# Substitutions in a minibinder against ribonuclease VapC

The surface this binder covers on ribonuclease VapC, from Alphaproteobacteria, is formed by helices and their adjoining loops. Hydrophobic side chains lie among charged residues and exposed backbone groups. The 69-residue minibinder meets this surface mainly through its first helix, with further contacts from its third.

Target sequence: MALIVDASVALVWFLPDEESPVADAVLRRLSGERAVVPDLFWHEMRNVLIAACRRQRISRAEVDQSMTRLTQLALDTVSVFDSSLILDLAERHRPTAYDAAYLALAIEAKLPLATLDKRPAEAAAREGVEELR

Starting binder sequence: QVHEGRGEERTYQNRLAVVDAVMLMKRYKHAKETGDARAAAVYRSQILEIMAANPDVGDTIRRHLAAKE

Co-folded model of the target and the binder:
């Protein structure tokens, strides 16, 4: 079994001042399930952790360790190349192109989407994509 | 430094322990599937060490490990 994980879930795992029972439950599911992410996920995680470091929420050593751990979770990175579907979703739901990429991946792969962001979650519901709560 | 001395520190350390255990469980599963019994034993031992060092999440880790055996 597999699921789509977005940065809003994964960031909770590596930020000491974040809490989410949903993110904790998703992490535990990864012991038996594959996590699938688009290429942009990695840019988002680096940006979030760098910003957290600049705000002194974590140390530079913790950024490095978190990225290493994230790489070692063996997430399946998939390129999302169906521009027509992505653009249709962005137009219908008015998310950023990156939110639409997660949704397009979930639709094409028929996989549930794990997100803590309301906009992607609402768009997923409208498209009939299962959400992990 | 930036997160020491608070309840958030314990929660953070517990989450990192679960991350490390999940990583090791994936390696354990792969080693079992490829017949690498020595690697599987090493990964299992490392998971047990994490459980012993992190009692707050040890039962959770134990349940997931048992499901793979």
């Amino acid at each position: 079994m597999a699921l789509i994980v977005d940065a809003s879930v994964a960031l909770v795992w590596f930020l000491p001042d974040e809490e989410s029972p949903v993110a904790d439950a998703v992490l535990r599911r990864l012991s038996g399930e594959r996590a699938v992410v688009p290429d942009l996920f990695w840019h988002e995680m680096r940006n979030v952790l760098i910003a957290a470091c600049r705000r002194q929420r974590i140390s530079r050593a913790e950024v490095d360790q978190s990225m290493t751990r994230l790489t070692q979770l063996a997430l399946d990175t998939v390129s999302v190349f169906d521009s027509s579907l992505i653009l249709d979703l962005a137009e219908r739901h008015r998310p950023t192109a990156y939110d639409a990429a997660y949704l397009a991946l979930a639709i094409e792969a028929k996989l549930p989407l794990a997100t803590l962001d309301k906009r992607p979650a609402e768009a997923a519901a409208r498209e009939g994509v299962e959400e992990l709560r | 430094q930036v997160h020491e001395g608070r309840g958030e520190e314990r929660t953070y350390q517990n989450r990192l322990a679960v991350v490390d255990a999940v990583m090791l469980m994936k390696r354990y599963k792969h080693a079992k599937e490829t017949g690498d019994a020595r690697a599987a034993a090493v990964y299992r031992s490392q998971i047990l060490e994490i459980m012993a060092a992190n009692p707050d999440v040890g039962d959770t880790i134990r349940r997931h490990l048992a499901a793979k055996e």

All structures here are computer models, and all binding outcomes are predicted from them rather than measured. Each candidate is made from the best design so far and compared with it.

## Candidate 1: T to R at position 11

Binder T11, in the first helix, has no steady contact with the target. With arginine in its place, predicted binding improves greatly. The new side chain just reaches target E19, so attraction between opposite charges is a plausible reason. The substitution is carried forward.

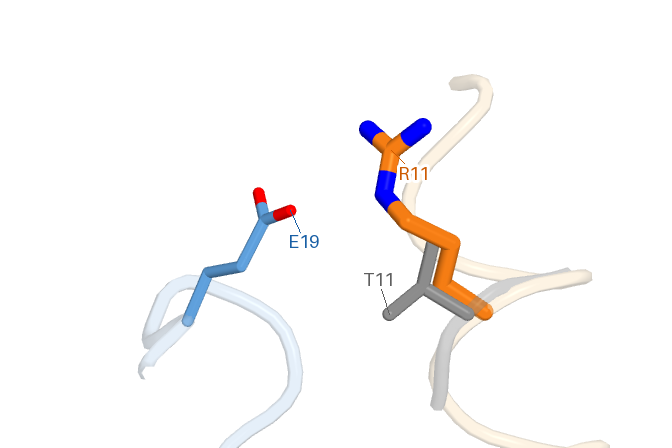
T to R at position 11 beside target E19, with the old side chain gray, the new one orange and target residues blue. Throughout, dashed lines are the polar contacts of just the one model drawn; a bond that most other predictions lack is treated as absent in the text.

## Candidate 2: H to N at position 3, R to Y at position 11

Binder H3, in the opening loop, rests against target P16 and E62 and hydrogen-bonds to the latter, while R11 grazes target E19. The prediction makes this pair a heavy loser for binding. Asparagine holds no steady contact, and tyrosine stays near E19 without a positive charge. Either loss could be responsible.

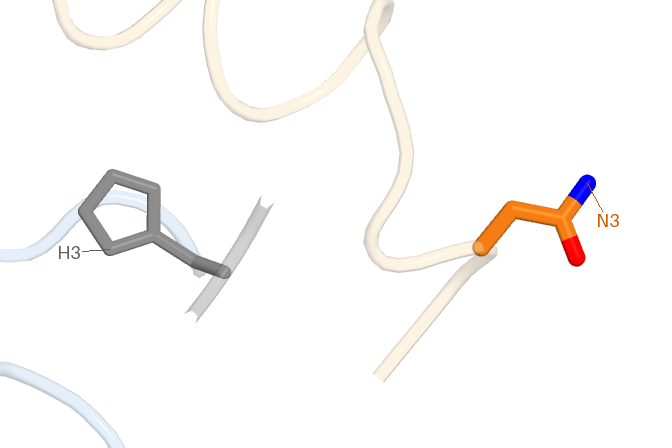
H to N at position 3, with the old binder laid onto the new pose and no target residue close enough to draw.

## Candidate 3: Y to Q at position 12, M to I at position 23

In the first helix, binder Y12 covers target F14, L15 and P16, and M23 meets target Q72. With both substitutions, the target is expected to find the binder a far looser partner. No reliable bound arrangement emerges. Removing an aromatic ring from a hydrophobic patch is a likely cause, although the two changes are not separated.

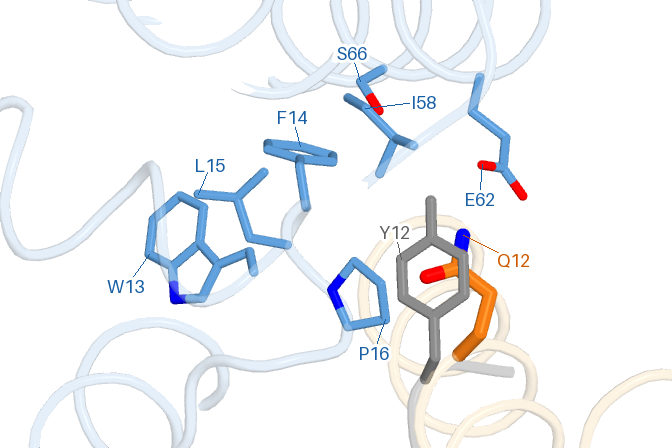
Y to Q at position 12, laid onto the earlier pose among target W13, F14, L15 and P16.

## Candidate 4: K to Q at position 68

Binder K68, in the third helix, lies against target S31 and hydrogen-bonds to its backbone. Versus the best design so far, the glutamine candidate is predicted to bind far worse. The binder adopts another pose, with glutamine brushing target Q65. The local contacts alone do not explain so large a change.

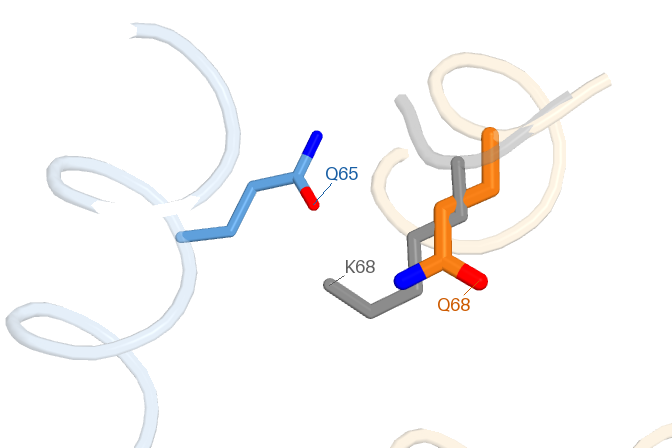
K to Q at position 68 near target Q65, with the old binder laid onto the new pose.

## Candidate 5: M to I at position 23, T to Y at position 60

Binder M23 contacts target Q72, while T60, in the third helix, only skims target R28. In silico, this candidate's affinity improves. Isoleucine fits against target R69, Q72 and L73. Tyrosine lies along R28 and hydrogen-bonds to its backbone and to target S31, which also gains a bond from binder H64. Broader packing at either site may account for the gain, and both substitutions are carried forward.

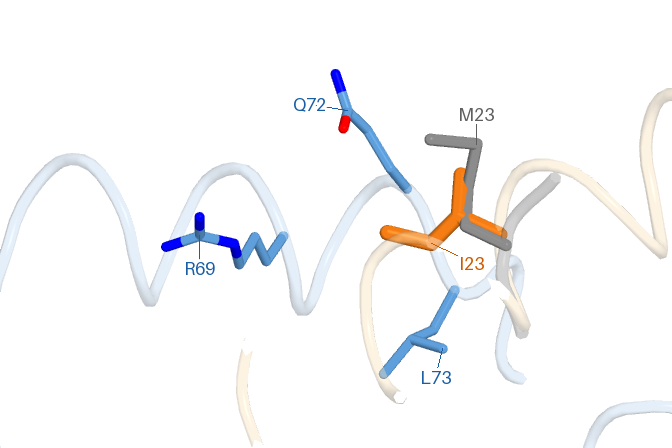
M to I at position 23, with target R69, Q72 and L73.

## Candidate 6: R to Y at position 15, V to I at position 18

In the first helix, binder R15 hydrogen-bonds to the backbone of target V12, L15 and E18, and V18 touches target L27. Predicted binding deteriorates sharply after these substitutions. The pose shifts, placing tyrosine on target Q72 and isoleucine on target R69. Tyrosine cannot reproduce arginine's array of hydrogen bonds, which probably helps locate the helix.

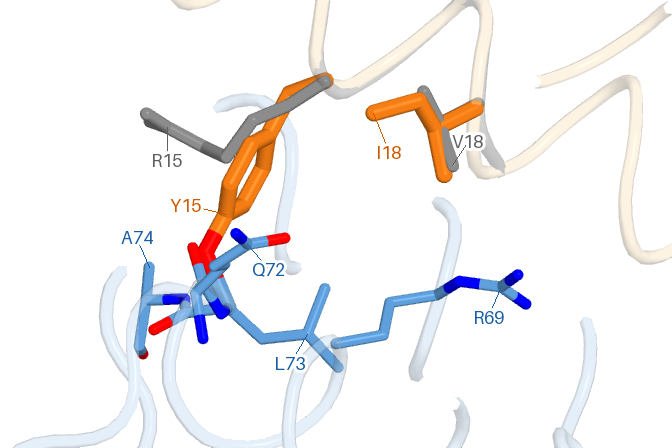
R to Y at position 15 and V to I at position 18 near target R69 and Q72, with the old binder laid onto the new pose.

## Candidate 7: Y to E at position 60, K to L at position 68

Binder Y60 hydrogen-bonds to target R28 and S31, and K68 to the backbone of that serine. This pair is best called neutral for predicted binding, and it is not kept. Glutamate forms a salt bridge with R28, while leucine makes only light contact with S31. The new charge pair and added packing along the first helix may offset the lost bonds.

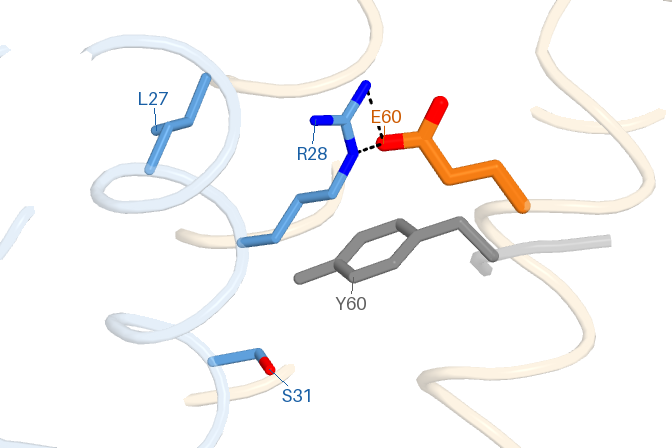
Y to E at position 60, with target L27, R28 and S31.

## Candidate 8: V to Y at position 18, D to Y at position 20

Binder V18 sits on target L27, and D20 forms a salt bridge with target R69. With tyrosines at both positions, the binder becomes a much looser partner in the model, and its placement is uncertain. Crowding by the rings, loss of the charge pair, or both could be the cause.

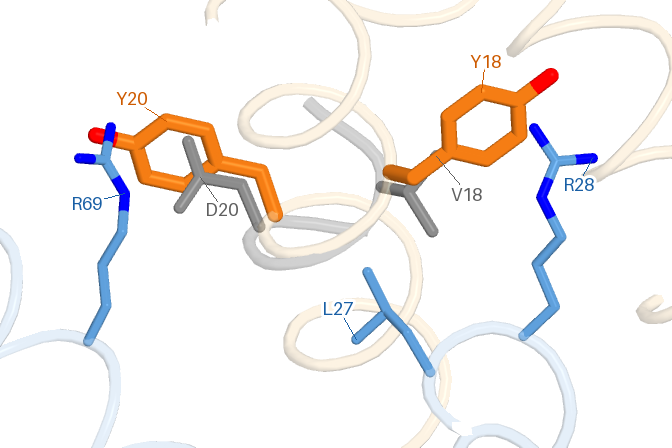
V to Y at position 18 and D to Y at position 20, laid onto the earlier pose beside target L27, R28 and R69.

## Candidate 9: E to Y at position 8, Y to A at position 60

Binder E8, early in the first helix, contacts target P16 and D17 and bonds to the D17 backbone. Binder Y60 engages target R28 and S31. Against the best design so far, this candidate is computed to bind worse. The new tyrosine keeps the packing without the hydrogen bond, alanine scarcely reaches R28, and binder K68 loses its bond to S31. These losses may add up.

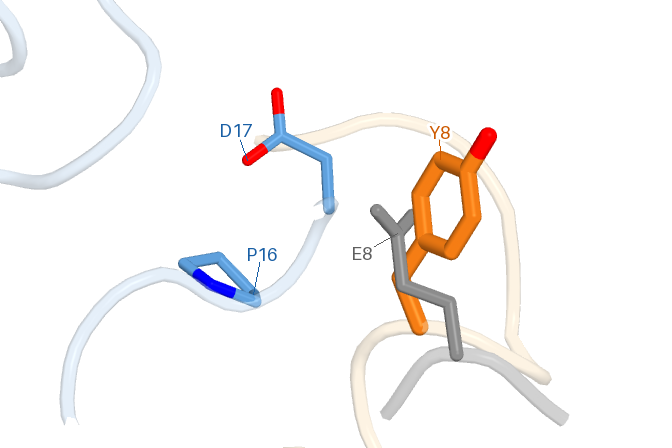
E to Y at position 8, with target P16 and D17.

## Candidate 10: E to S at position 8, V to L at position 19

Binder E8 bonds to the backbone of target D17, and V19 nestles among target F14, L27, R69 and L73. Computed affinity is on par with the best design so far, which stays in place. Serine bonds to the backbone of target P16 instead, and leucine keeps valine's neighbours, suggesting that each can do a similar job.

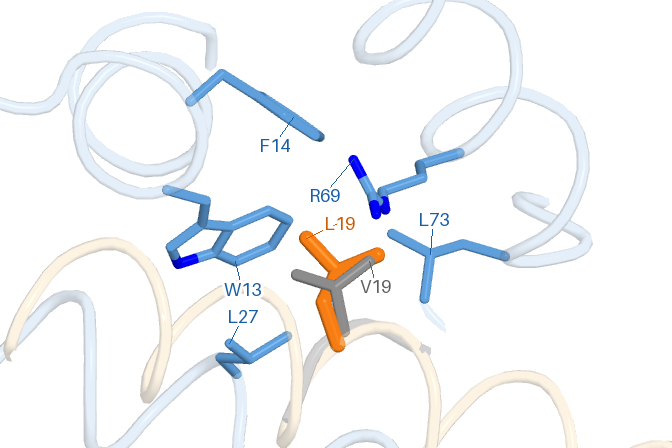
V to L at position 19, with target W13, F14, L27, R69 and L73.

## Candidate 11: V to S at position 22

Binder V22, in the first helix, fits against target L30, S31 and L73. Modelled binding deteriorates greatly after this single substitution. Serine hardly reaches those residues, binder K26 loses its packing against L30, and binder H64 its bond to S31. A small polar group is probably a poor match for a site lined by leucines.

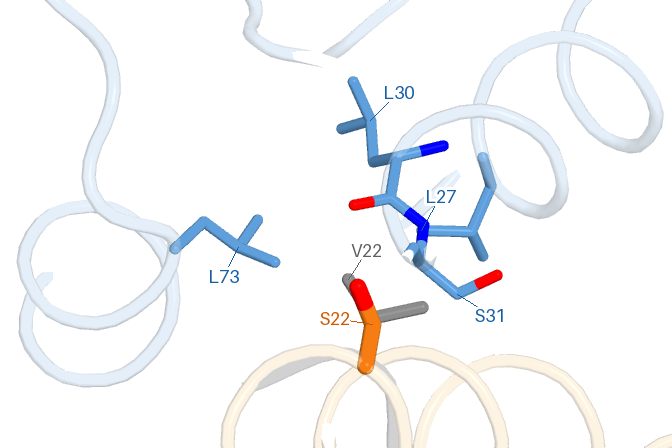
V to S at position 22, with target L27, L30, S31 and L73.

## Candidate 12: H to L at position 64, K to L at position 68

Binder H64 and K68 both hydrogen-bond to target S31 from the third helix. The prediction marks this pair as a winner for binding. Binder L64 lies against target R28, L68 grazes target S31 and G32, and V22 regains target L27. Packing along the arginine's hydrocarbon stem may be worth more than hydrogen bonds that compete with water. Both leucines are carried forward.

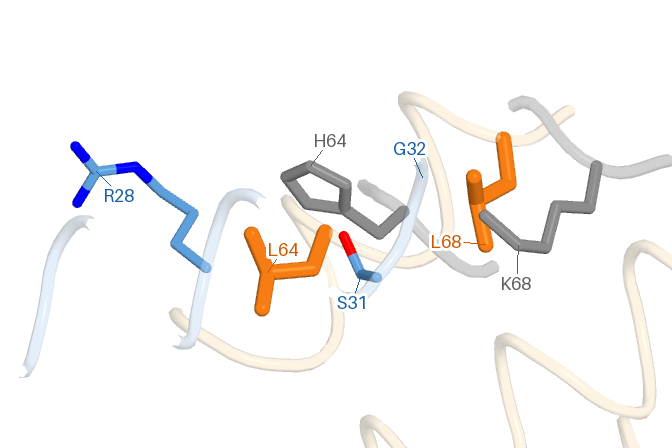
H to L at position 64 and K to L at position 68, with target R28, S31 and G32.

## Candidate 13: M to A at position 25

Binder M25, in the first helix, leans on target S31. If alanine replaces it, the target is expected to find the binder a looser partner. Only a faint contact remains, suggesting that methionine's length helps cover this part of the surface.

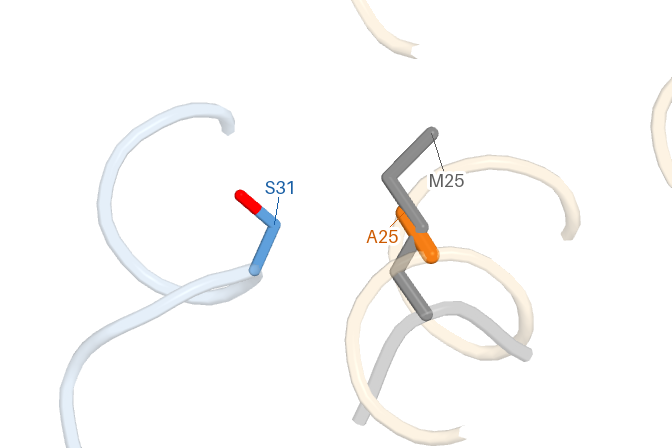
M to A at position 25, with target S31.

## Candidate 14: Q to S at position 1, Y to T at position 12

Binder Q1 has no lasting target contact, whereas Y12 spans target F14, L15 and P16. Versus the best design so far, this candidate is predicted to bind far worse. The model finds no dependable pose. As in candidate 3, the missing ring is the likelier cause, although neither candidate changes it alone.

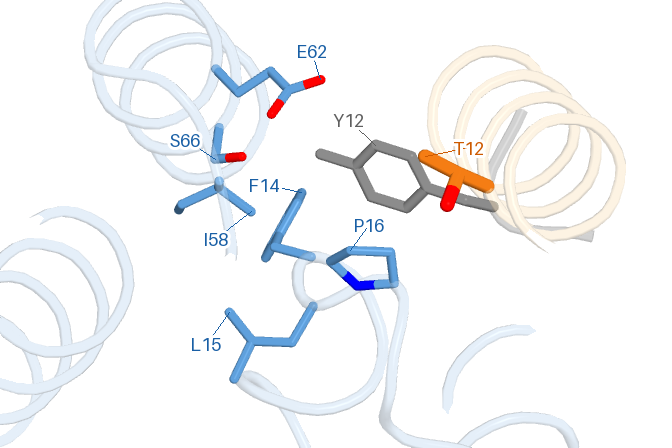
Y to T at position 12, laid onto the earlier pose beside target F14, L15 and P16.

## Candidate 15: E to R at position 4, Y to T at position 60

Binder E4, in the opening loop, makes no steady contact, and Y60 now simply rests on target R28. In silico, affinity improves. The new arginine touches target P16, bonds to the backbone of target R57 and forms a salt bridge with target E62. Threonine keeps the R28 contact, and binder R15 gains a salt bridge with target D24. Anchoring the loop is a plausible explanation, though it is not tested separately. Both substitutions are carried forward.

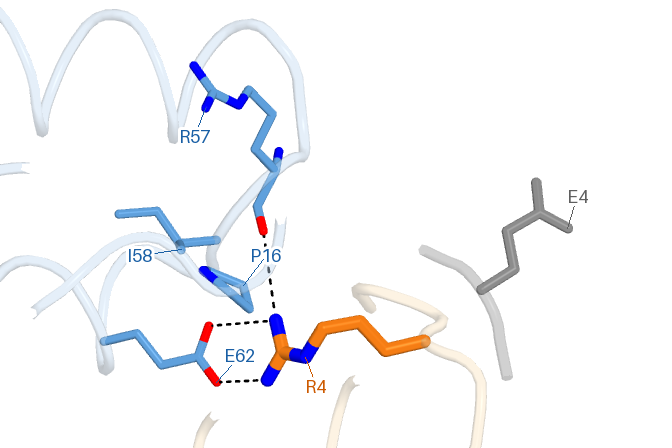
E to R at position 4, with target P16, R57, I58 and E62.

## Candidate 16: V to S at position 2, L to I at position 68

Binder V2 lies along the target loop from Q56 to S59, and L68 skims target S31 and G32. Predicted binding remains comparable, and neither substitution is kept. Serine lets go of the loop, while isoleucine behaves like leucine. The valine contacts may be dispensable, or offset by added packing from binder R11 and Y12.

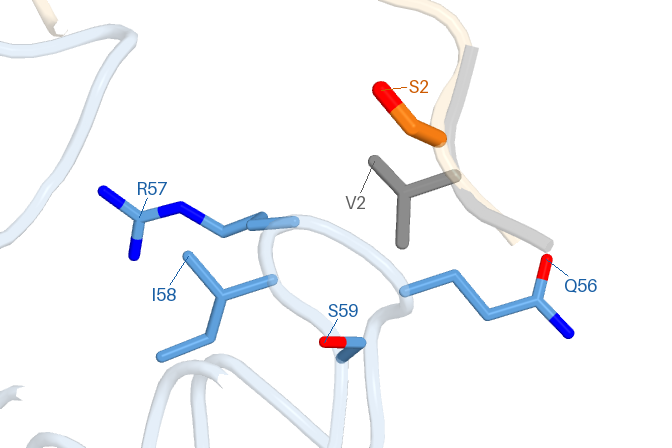
V to S at position 2, with target Q56, R57, I58 and S59.

## Candidate 17: D to Y at position 20

Binder D20 lies against target R69 and pairs with its charge. Tyrosine here is a predicted loser by a wide margin. The binder can no longer be placed reliably, probably because a bulky neutral ring replaces a compact salt-bridge partner. This substitution alone could account for the outcome of candidate 8.

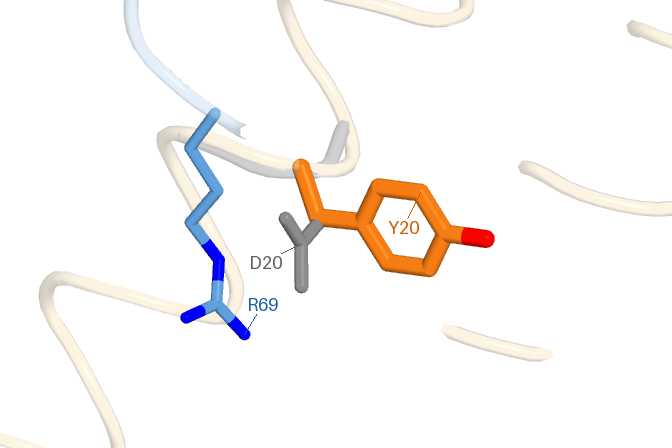
D to Y at position 20, laid onto the earlier pose beside target R69.

## Candidate 18: R to W at position 15, L to T at position 68

Binder R15 bonds to the backbone of target V12, L15 and E18 and pairs with target D24, while L68 brushes target S31 and G32. With these substitutions, the binder is modelled as a looser partner. Tryptophan spreads over target V12, W13, A23, D24 and L27 but keeps only the E18 bond, and threonine has no steady contact. Wider packing apparently fails to repay the lost interactions.

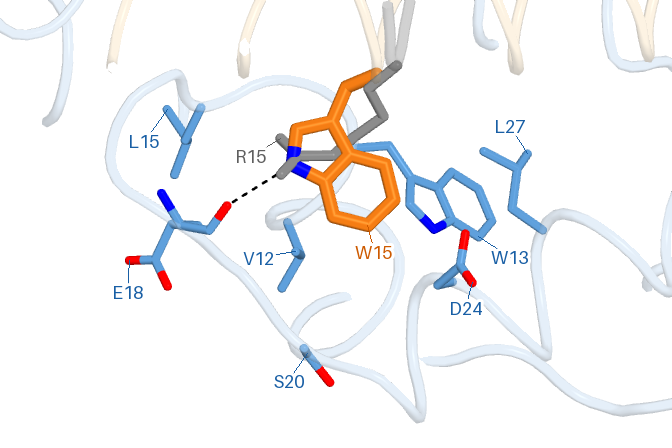
R to W at position 15, with target V12, W13, L15, E18, D24 and L27.

## Candidate 19: R to A at position 4, D to E at position 20

Binder R4 and D20 form salt bridges with target E62 and R69, respectively. Versus the best design so far, this candidate is computed to bind far worse. The pose changes, leaving alanine without a steady contact and glutamate against target L27. Loss of the loop anchor, the longer acidic side chain, or both may be responsible.

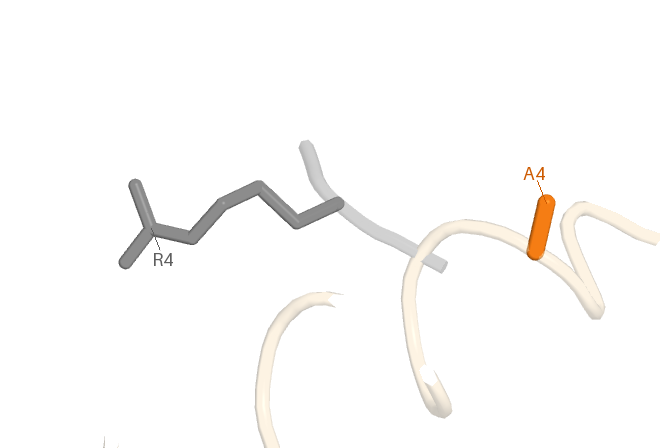
R to A at position 4, with the old binder laid onto the new pose and no target residue close enough to draw.

## The final design and what the target asks of a binder

Candidate 15 is the best overall and is predicted to bind far better than the start, with a confidently modelled interface. It carries E to R at position 4, T to R at position 11, M to I at position 23, H to L at position 64 and K to L at position 68. Position 60 is again threonine.

Final binder sequence: QVHRGRGEERRYQNRLAVVDAVILMKRYKHAKETGDARAAAVYRSQILEIMAANPDVGDTIRRLLAALE

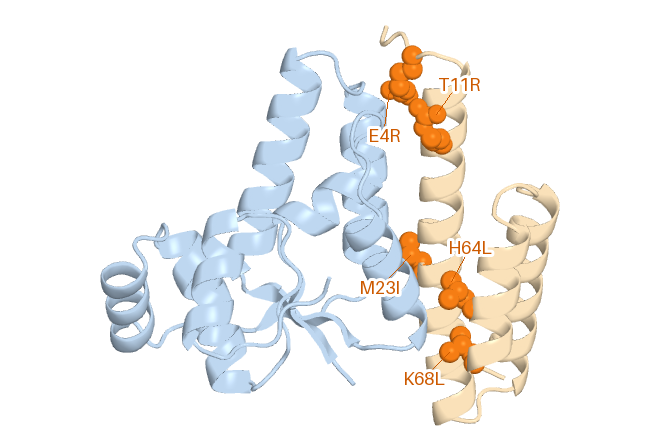
The final complex, with the target pale blue, the binder pale orange and side chains that differ from the start as orange spheres.

The predictions favor a first helix with a hydrophobic face. Binder Y12 lays an aromatic ring on target F14 and P16, while binder L16, V18, V19, V22 and I23 cover the patch formed by target F14, L27, L30 and L73. Position 19 appears to accept leucine too, and position 25 does better with methionine than alanine.

Around this face, they favor complementary charges: binder R4 with target E62, R11 with target E19, R15 with target D24 and nearby backbone groups, and D20 with target R69. On the third helix, they favor packing against target R28 from positions 60 and 64, with some latitude at position 60.

The changes to avoid, on these predictions, are serine at position 22, tyrosine at position 20 and glutamine at position 68, each very costly alone. Paired substitutions also argue against giving up the ring at position 12 or the arginines at positions 4 and 15.